Designing a nanobody against a bacterial phasin

The target is a phasin from a Pseudomonadota bacterium, or possibly one domain of it. The site is a helical stretch near its N-terminus, where aromatic and aliphatic side chains lie among charged and polar ones. The binder is a 118-residue nanobody, numbered sequentially rather than by an antibody scheme. All structures and binding effects here come from computer predictions, not measurements.

Target sequence: MVNNMDVQKLSQESLDRAMRWFGDWNKNWQAIANEISDYSKRSFEQSTKAFEKLLSAKSMEQAIEIQTDYARRACEDYLQEMTKLGNMYANFAKEVYKPLDTGN

Starting nanobody: QVQLQESGGGLVQPGGSLRLSCIASGRTFSIYVVGWFRQVPGKERTFVSGIGWNVGFTYYVNSVKGRFTISRDRAKNTVYLQMNSLKPEDTAVYYCAALLDGEDYTYWGQGTQVTVSS

The predicted pose of the binder on its target:
Amino acid sequence: MVNNMDVQKLSQESLDRAMRWFGDWNKNWQAIANEISDYSKRSFEQSTKAFEKLLSAKSMEQAIEIQTDYARRACEDYLQEMTKLGNMYANFAKEVYKPLDTGN
Amino acid sequence: QVQLQESGGGLVQPGGSLRLSCIASGRTFSIYVVGWFRQVPGKERTFVSGIGWNVGFTYYVNSVKGRFTISRDRAKNTVYLQMNSLKPEDTAVYYCAALLDGEDYTYWGQGTQVTVSS
């Protein structure tokens, strides 16, 4: 006897897994997008603060110091962000290792 | 609860184009992702393309990359699948599916037939 209900159950579980895989795929991309957005907001705020300090600078020496401090902090923040994004991409690659495209 | 209604299927010649629509109703504010699947008689339903509801990230299986484009219009609660350069192997019933945030259930439409034949 052919158990059509058993075949339908297996097919339904496969479809549910496909949707959950895509949901997780989307979740990982949303997390990366949110992190990039958060970094962009922080970077903009720091550049605004540096600009305000430059407008109040009383000497060339002070202006150079403000720019140098900003550049150093921006570089450090960038490297930290690349490390964080790299870790997020690595975790994402583990999820994507289970592709949905089986050649069907 | 979400209800999905597909439309836009039909008969088209090889190389032709069709645009499928999937209109969602009900608790649409909870929609998380929407996908398109297709089923050839005698075979299992397979994933074709998907889109994230909020940010709009898209995914395509290799067999349709460059030919199909998924998009969504959140104001109209509608997801589109633009199918270009259609081939006879694209002939199938196309289903829209949605996953809502915080739910394990996949919601399905009733399907729309796409036939690519000369």
């Amino acid at each position: 006897m052919v158990n059509n209900m058993d075949v339908q159950k297996l097919s339904q579980e496969s479809l549910d897994r496909a949707m959950r895989w895509f949901g997780d795929w989307n979740k990982n991309w949303q997390a990366i997008a949110n992190e990039i957005s958060d970094y962009s907001k922080r970077s903009f705020e720091q550049s605004t603060k540096a600009f305000e300090k430059l407008l109040s600078a009383k000497s060339m020496e002070q202006a150079i110091e403000i720019q140098t401090d900003y550049a150093r902090r921006a570089c450090e923040d960038y490297l930290q962000e690349m490390t964080k994004l790299g870790n997020m991409y690595a975790n994402f690659a583990k999820e994507v290792y289970k592709p949905l495209d089986t050649g069907n | 609860q979400v209800q999905l209604q597909e439309s836009g299927g039909g008969l088209v010649q090889p190389g032709g184009s069709l645009r499928l629509s999937c209109i969602a109703s009900g608790r649409t504010f909870s929609i998380y992702v929407v996908g398109w699947f297709r089923q050839v008689p005698g075979k299992e339903r397979t994933f074709v393309s998907g889109i994230g509801w909020n940010v709009g990230f898209t995914y395509y299986v290799n067999s349709v990359k460059g030919r199909f484009t998924i998009s969504r219009d959140r104001a109209k609660n509608t997801v589109y699948l633009q199918m270009n350069s259609l081939k006879p192997e694209d002939t199938a019933v196309y289903y829209c599916a949605a996953l809502l945030d915080g739910e394990d259930y996949t919601y399905w439409g009733q399907g729309t037939q796409v036939t690519v034949s000369s």

In the starting model, the nanobody's framework and CDR3 cover the target's Leu15 and Met19, CDR1 sits over its Gly23, and CDR2 reaches its Trp25 and Trp29. Each mutant is built from and compared with the reference, meaning the best design so far. Substitutions are always in the nanobody.

1. Methionine in place of Ala97, in CDR3, is expected to hurt. The alanine packs against the target's Met19, whereas the mutant has no dependable binding pose. A methyl group already reaches the target here, so a long side chain probably has too little room.

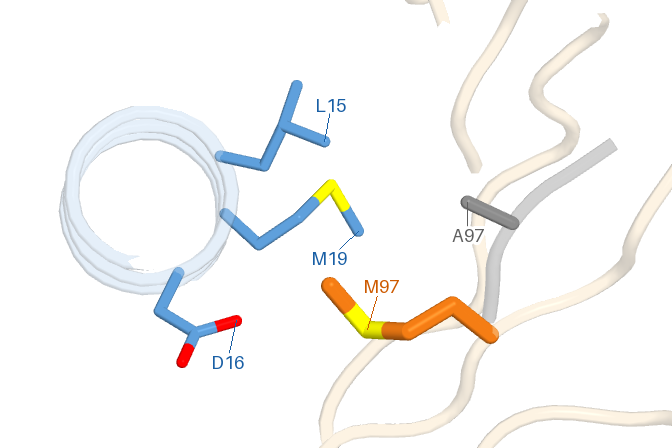
Methionine in place of Ala97 near the target's Leu15, Asp16 and Met19, with the old side chain gray, the new one orange and target residues blue. In every panel, a dashed line is a polar contact in that particular model; the description keeps to bonds found in a majority of the models.

2. With phenylalanine in place of Val33, in CDR1, predicted affinity falls. Valine fits against the target's Phe22, Gly23 and Asn26, but the phenylalanine version cannot be placed with confidence. Glycine lets a partner come very close to a helix, and a bulky ring may prevent that approach.

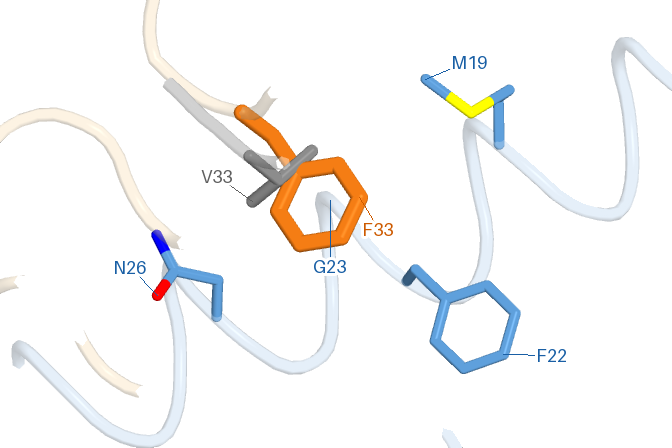
Phenylalanine in place of Val33, shown with the target's Met19, Phe22, Gly23 and Asn26.

3. Asparagine in place of Gly52, in CDR2, lowers predicted affinity. The glycine only grazes the target's Phe22 and Asn26, yet replacing it leaves the complex uncertain. Slight contact need not mean spare room: a side chain could crowd the helix or disturb the loop's shape.

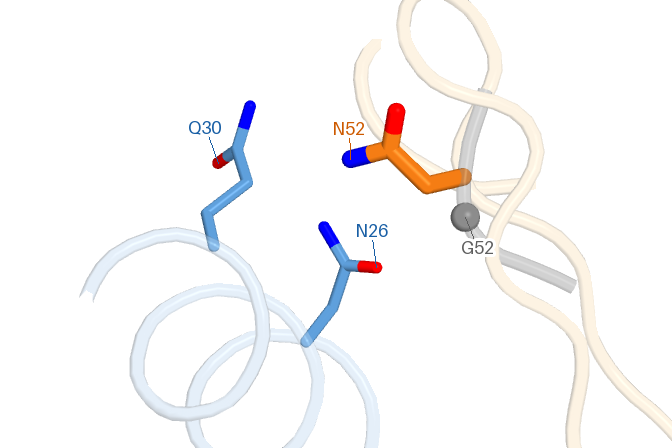
Asparagine in place of Gly52, beside the target's Asn26 and Gln30.

4. This mutant has isoleucine in place of Thr58, aspartate in place of Tyr59, glycine in place of Ala98 and alanine in place of Thr106. Together they are expected to hurt, and no reliable pose emerges. Aspartate puts a charge where Tyr59 packs against the target's Trp21, Phe22 and Trp25, while alanine lacks the hydroxyl of Thr106, which hydrogen-bonds to the target's Asp16. Either could matter, but neither is isolated.

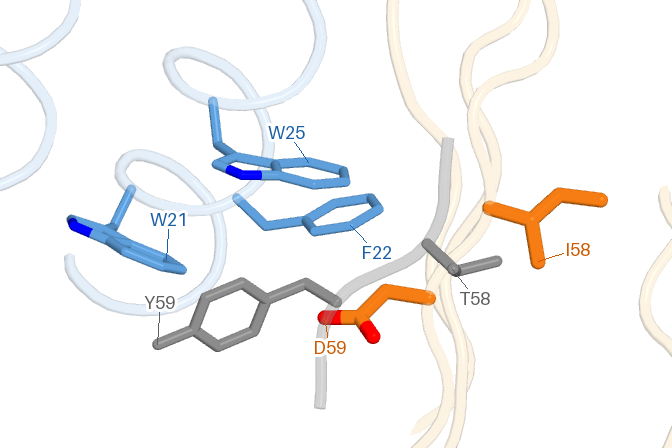
Aspartate in place of Tyr59 and isoleucine in place of Thr58, with the target's Trp21, Phe22 and Trp25.

5. Serine in place of Asp104, in CDR3, leaves predicted affinity about the same. Both residues merely brush the target's Arg20, which suggests that the aspartate's negative charge contributes little in this pose. The reference keeps Asp104.

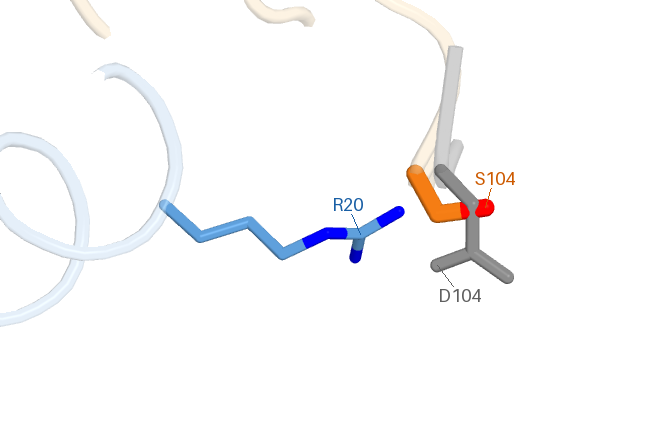
Serine in place of Asp104, next to the target's Arg20.

6. Predicted affinity drops with proline in place of Leu99, in CDR3. Leucine lies against the target's Met19, while the proline mutant finds no convincing pose. Proline has less reach and restricts the backbone, so it may spoil both the packing and the loop's shape.

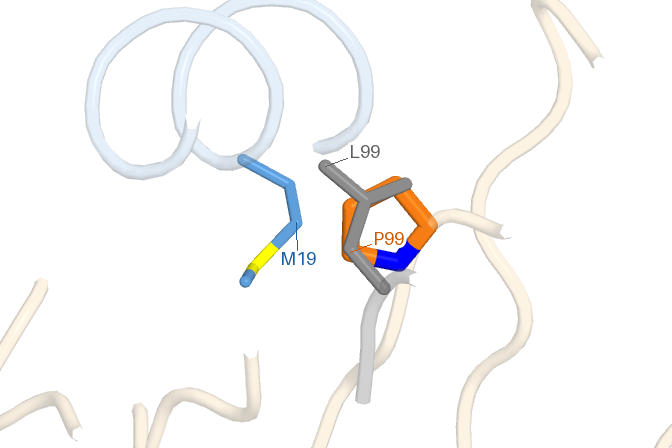
Proline in place of Leu99, with the target's Met19.

7. Asparagine in place of Val33, tyrosine in place of Gly52, lysine in place of Thr58 and methionine in place of Leu99 are jointly expected to hurt. The binding geometry becomes unclear. Asparagine brings a polar group to valine's spot against the target's Phe22, and tyrosine adds bulk at position 52, where a smaller side chain was already unfavorable. Both are plausible causes, though the other substitutions may contribute.

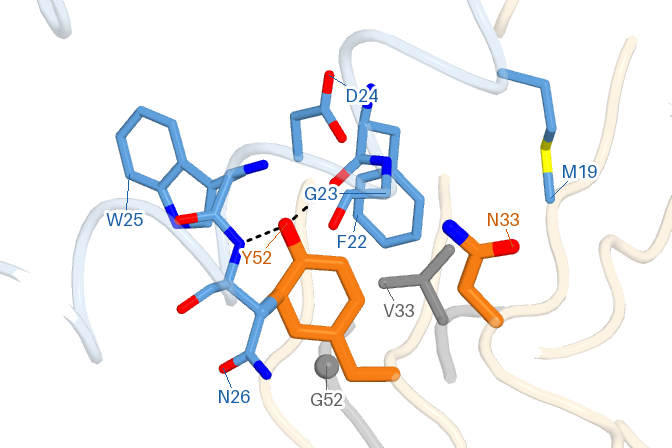
Asparagine in place of Val33 and tyrosine in place of Gly52, facing target residues including Met19, Phe22, Gly23 and Asn26.

8. With leucine in place of Tyr32, leucine in place of Phe57, serine in place of Thr58 and asparagine in place of Tyr59, predicted affinity falls. Three rings disappear at once. Tyr32 packs on the target's Gly23 and Lys27 and hydrogen-bonds to their backbone, while Phe57 and Tyr59 between them cover its Trp21, Phe22, Trp25 and Trp29. Losing so much aromatic surface may be why the mutant lacks a trustworthy pose.

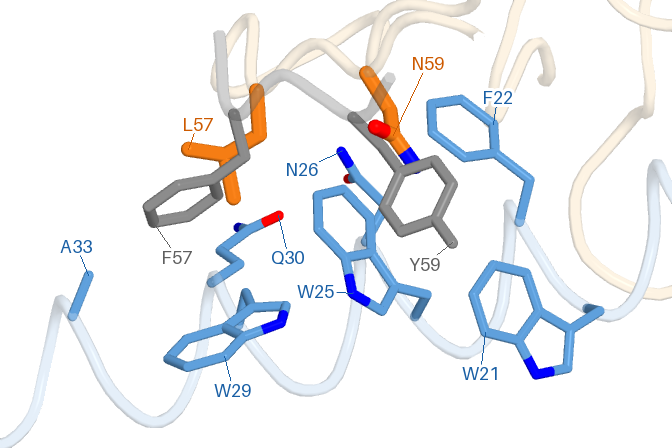
Leucine in place of Phe57 and asparagine in place of Tyr59, along target residues including Trp21, Phe22, Trp25 and Trp29.

9. Serine in place of Thr106, in CDR3, is expected to help. It keeps the hydrogen bond to the target's Asp16 and the packing on Met19, and adds a bond to Asp16 from its own backbone. Nearby, the nanobody's Leu99 and Asp104 gain packing and a backbone hydrogen bond, respectively, with the target's Arg20. Dropping a methyl group apparently lets CDR3 settle closer, although Tyr32 stops packing on the target's Lys27 and Phe57 leaves its Ala33. This mutant becomes the reference.

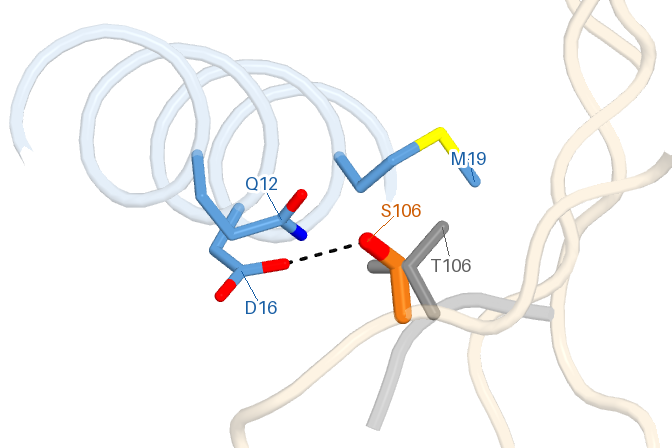
Serine in place of Thr106, with the target's Gln12, Asp16 and Met19.

10. Isoleucine in place of Leu99 reduces predicted affinity. Leucine touches the target's Met19 and Arg20, but isoleucine retains only Met19, and the backbone bond from the nanobody's Asp104 to Arg20 is lost too. The two side chains are isomers, so shape is the likely issue: branching next to the backbone may suit this loop less well.

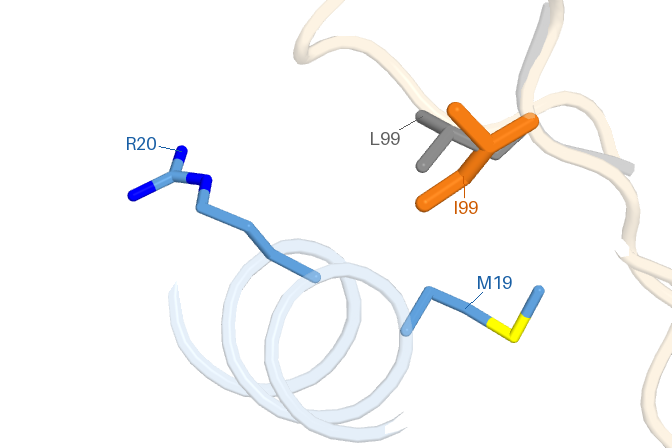
Isoleucine in place of Leu99, beside the target's Met19 and Arg20.

11. Here the nanobody carries alanine in place of Gly52, tyrosine in place of Thr58, phenylalanine in place of Ala97 and glutamate in place of Asp104. Predicted affinity falls sharply. With no settled pose, the fate of the bond from position 104 to the target's Arg20 is unknown. Crowding is a reasonable guess, since positions 52 and 97 both grow, and enlarging either alone was unfavorable.

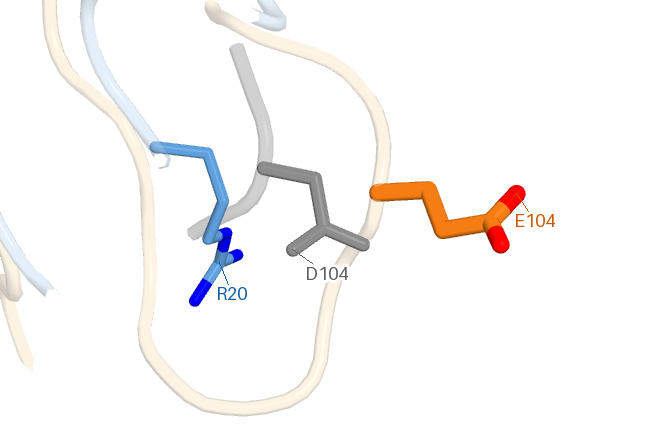
Glutamate in place of Asp104, with the target's Arg20.

12. Phenylalanine in place of Tyr32, alanine in place of Gly52, tyrosine in place of Phe57 and glycine in place of Ala98 are expected to hurt badly. The changes look mild, yet the complex cannot be modelled reliably. Position 32, which hydrogen-bonds to the backbone of the target's Gly23, loses its hydroxyl, and position 57 gains one beside the target's Trp25 and Trp29. Gly52 is also replaced again, so the cause remains open.

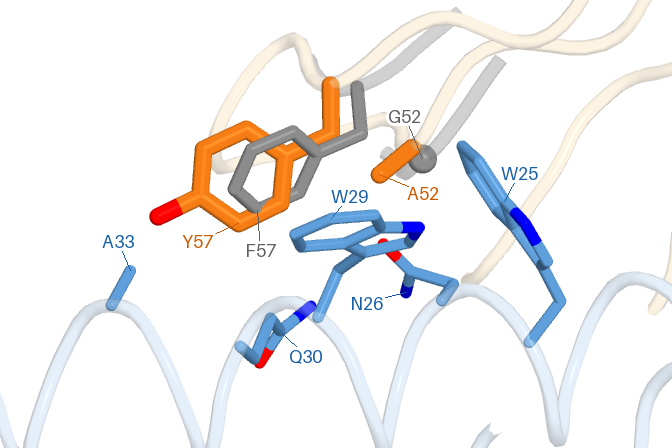
Tyrosine in place of Phe57 and alanine in place of Gly52, near the target's Trp25, Asn26, Trp29, Gln30 and Ala33.

13. Combining alanine in place of Ile51, tryptophan in place of Leu99, tyrosine in place of Asp104 and serine in place of Tyr105 brings a large fall in predicted affinity. No clear pose results. Ile51 and Tyr105 hardly meet the target, whereas Leu99 and Asp104 both engage its Arg20. Two big rings there could overfill the space between CDR3 and the helix.

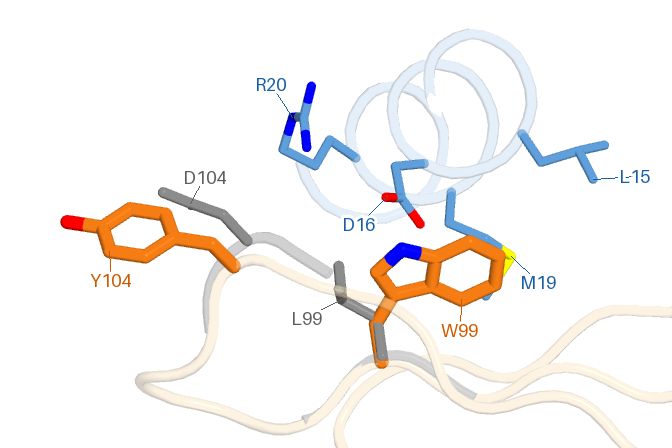
Tryptophan in place of Leu99 and tyrosine in place of Asp104, overlaid on the reference pose by the target's Leu15, Asp16, Met19 and Arg20.

14. On its own, phenylalanine in place of Leu99 is expected to hurt a great deal. Leucine's packing on the target's Met19 and Arg20 gives way to an ill-defined complex. Taken with the proline and isoleucine results, this suggests that the position needs leucine's particular shape, and that hydrophobicity is not enough.

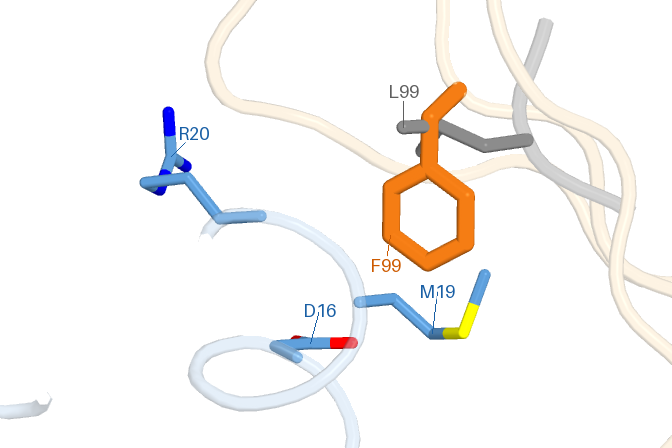
Phenylalanine in place of Leu99, with the target's Asp16, Met19 and Arg20.

15. With tyrosine in place of Gly35, threonine in place of Gly50, alanine in place of Gly52 and proline in place of Thr58, predicted affinity drops steeply. The three glycines lightly touch the target's Met19, Phe22 or Asn26, and their lack of side chains probably makes room for the helix. Filling that space, or kinking the backbone with proline, could explain why no credible pose is found.

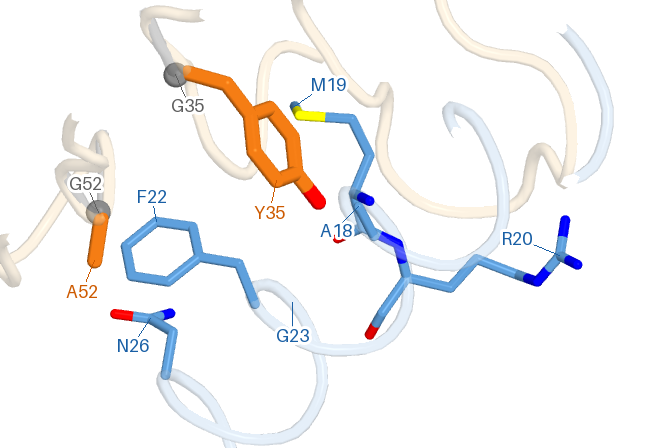
Tyrosine in place of Gly35 and alanine in place of Gly52, overlaid on the reference pose near target residues including Met19, Phe22 and Asn26.

16. Predicted affinity rises with phenylalanine in place of Val55, in CDR2. Valine reaches only the target's Gln30, while the ring also covers Ala33 and Asn34, a turn further along the helix. This edge of the interface seems to have room for more packing. Meanwhile the nanobody's Tyr32 regains packing on the target's Lys27 and loses its bond to the Gly23 backbone. Phe55 joins Ser106 in the reference.

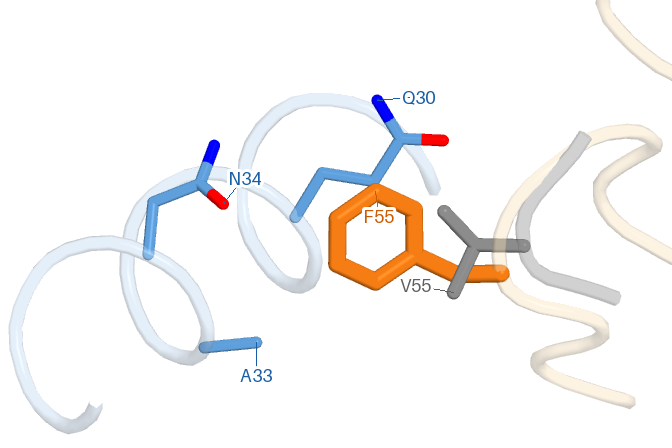
Phenylalanine in place of Val55, with the target's Gln30, Ala33 and Asn34.

17. Valine in place of Ile51, in CDR2, makes no appreciable difference to predicted affinity. Either side chain has only glancing contact with the target's Phe22, so trimming one carbon probably changes little at the interface. Ile51 stays.

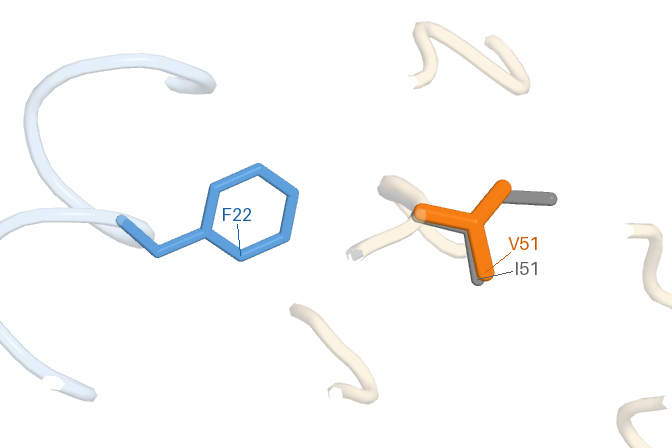
Valine in place of Ile51, near the target's Phe22.

18. Serine in place of Phe29, histidine in place of Tyr32, aspartate in place of Asn54 and lysine in place of Tyr105 are together expected to help. Lys105 forms a salt bridge with the target's Asp16, which the tyrosine scarcely touched. His32 keeps the packing on the target's Gly23 and Lys27, adds Asn26, and hydrogen-bonds to the backbone of Gly23 instead of Lys27. Position 29 has no steady contact before or after, and position 54 still just skims the target's Gln30. The charge pair and the smaller ring are plausible contributors, but neither is tested alone. All four enter the reference.

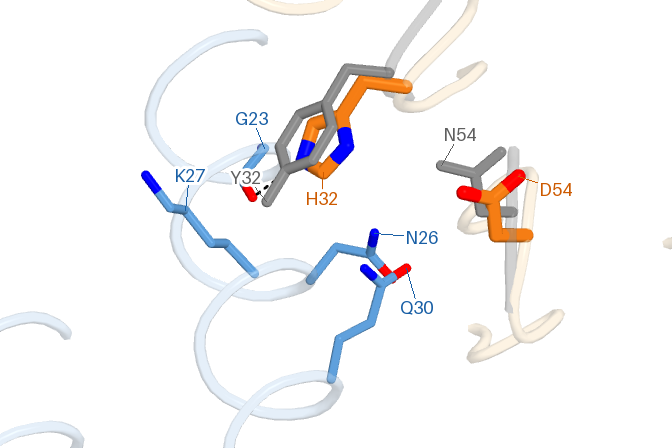
Histidine in place of Tyr32 and aspartate in place of Asn54, with the target's Gly23, Asn26, Lys27 and Gln30.

19. Methionine in place of Ile51, glutamine in place of Phe55, isoleucine in place of Leu99 and glutamate in place of Asp104 lower predicted affinity. Gln55 holds on to the target's Gln30 but gives up Ala33 and Asn34. The other three preserve their contacts, and this time Ile99 does reach the target's Arg20. Losing the ring is the most visible explanation, though isoleucine at 99 was also unfavorable alone. The reference is unchanged.

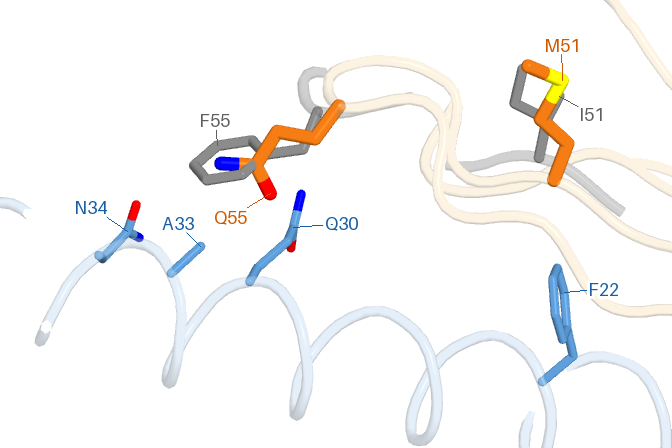
Glutamine in place of Phe55 and methionine in place of Ile51, shown with the target's Phe22, Gln30, Ala33 and Asn34.

The best design overall is mutant 18, which differs from the start by Ser29, His32, Asp54, Phe55, Lys105 and Ser106. Its predicted binding is far better than the starting nanobody's, and its modelled interface is moderately confident.

Final nanobody: QVQLQESGGGLVQPGGSLRLSCIASGRTSSIHVVGWFRQVPGKERTFVSGIGWDFGFTYYVNSVKGRFTISRDRAKNTVYLQMNSLKPEDTAVYYCAALLDGEDKSYWGQGTQVTVSS

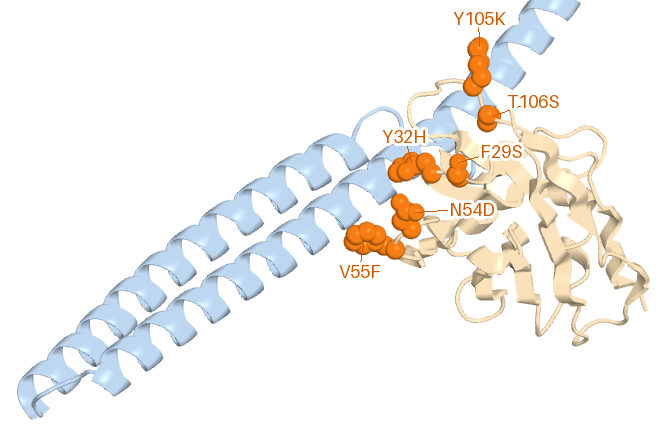
The final complex, with the target pale blue, the nanobody pale orange and the side chains that differ from the start as orange spheres.

The predictions favor a close-fitting, largely hydrophobic surface along this helix. The nanobody's Phe37, Arg45 and Trp108 cover the target's Leu15, and Phe47 meets its Phe22, although none of these four was varied. A small Ala97 and a leucine at 99 suit the target's Met19, and a compact Val33 suits its Phe22 and Gly23. Aromatic rings at 57 and 59 lie along the target's tryptophans, with another at 55 extending the packing to its Ala33 and Asn34.

Polar contacts complete the modelled fit. The target's Asp16 favors serine at 106 and pairs with lysine at 105, its Arg20 bonds to the backbone at 104, and its Gly23 backbone bonds to histidine at 32. The support for Lys105 and His32 comes only from a combined mutant.

The predictions argue against enlarging positions 33, 52 or 97 and against replacing Leu99. On the weaker evidence of combined substitutions, they also discourage filling in Gly35 and Gly50 or removing the CDR2 rings. Added bulk is favored at the CDR2 edge, where there appears to be room, while the center of the site seems to need space left for the helix.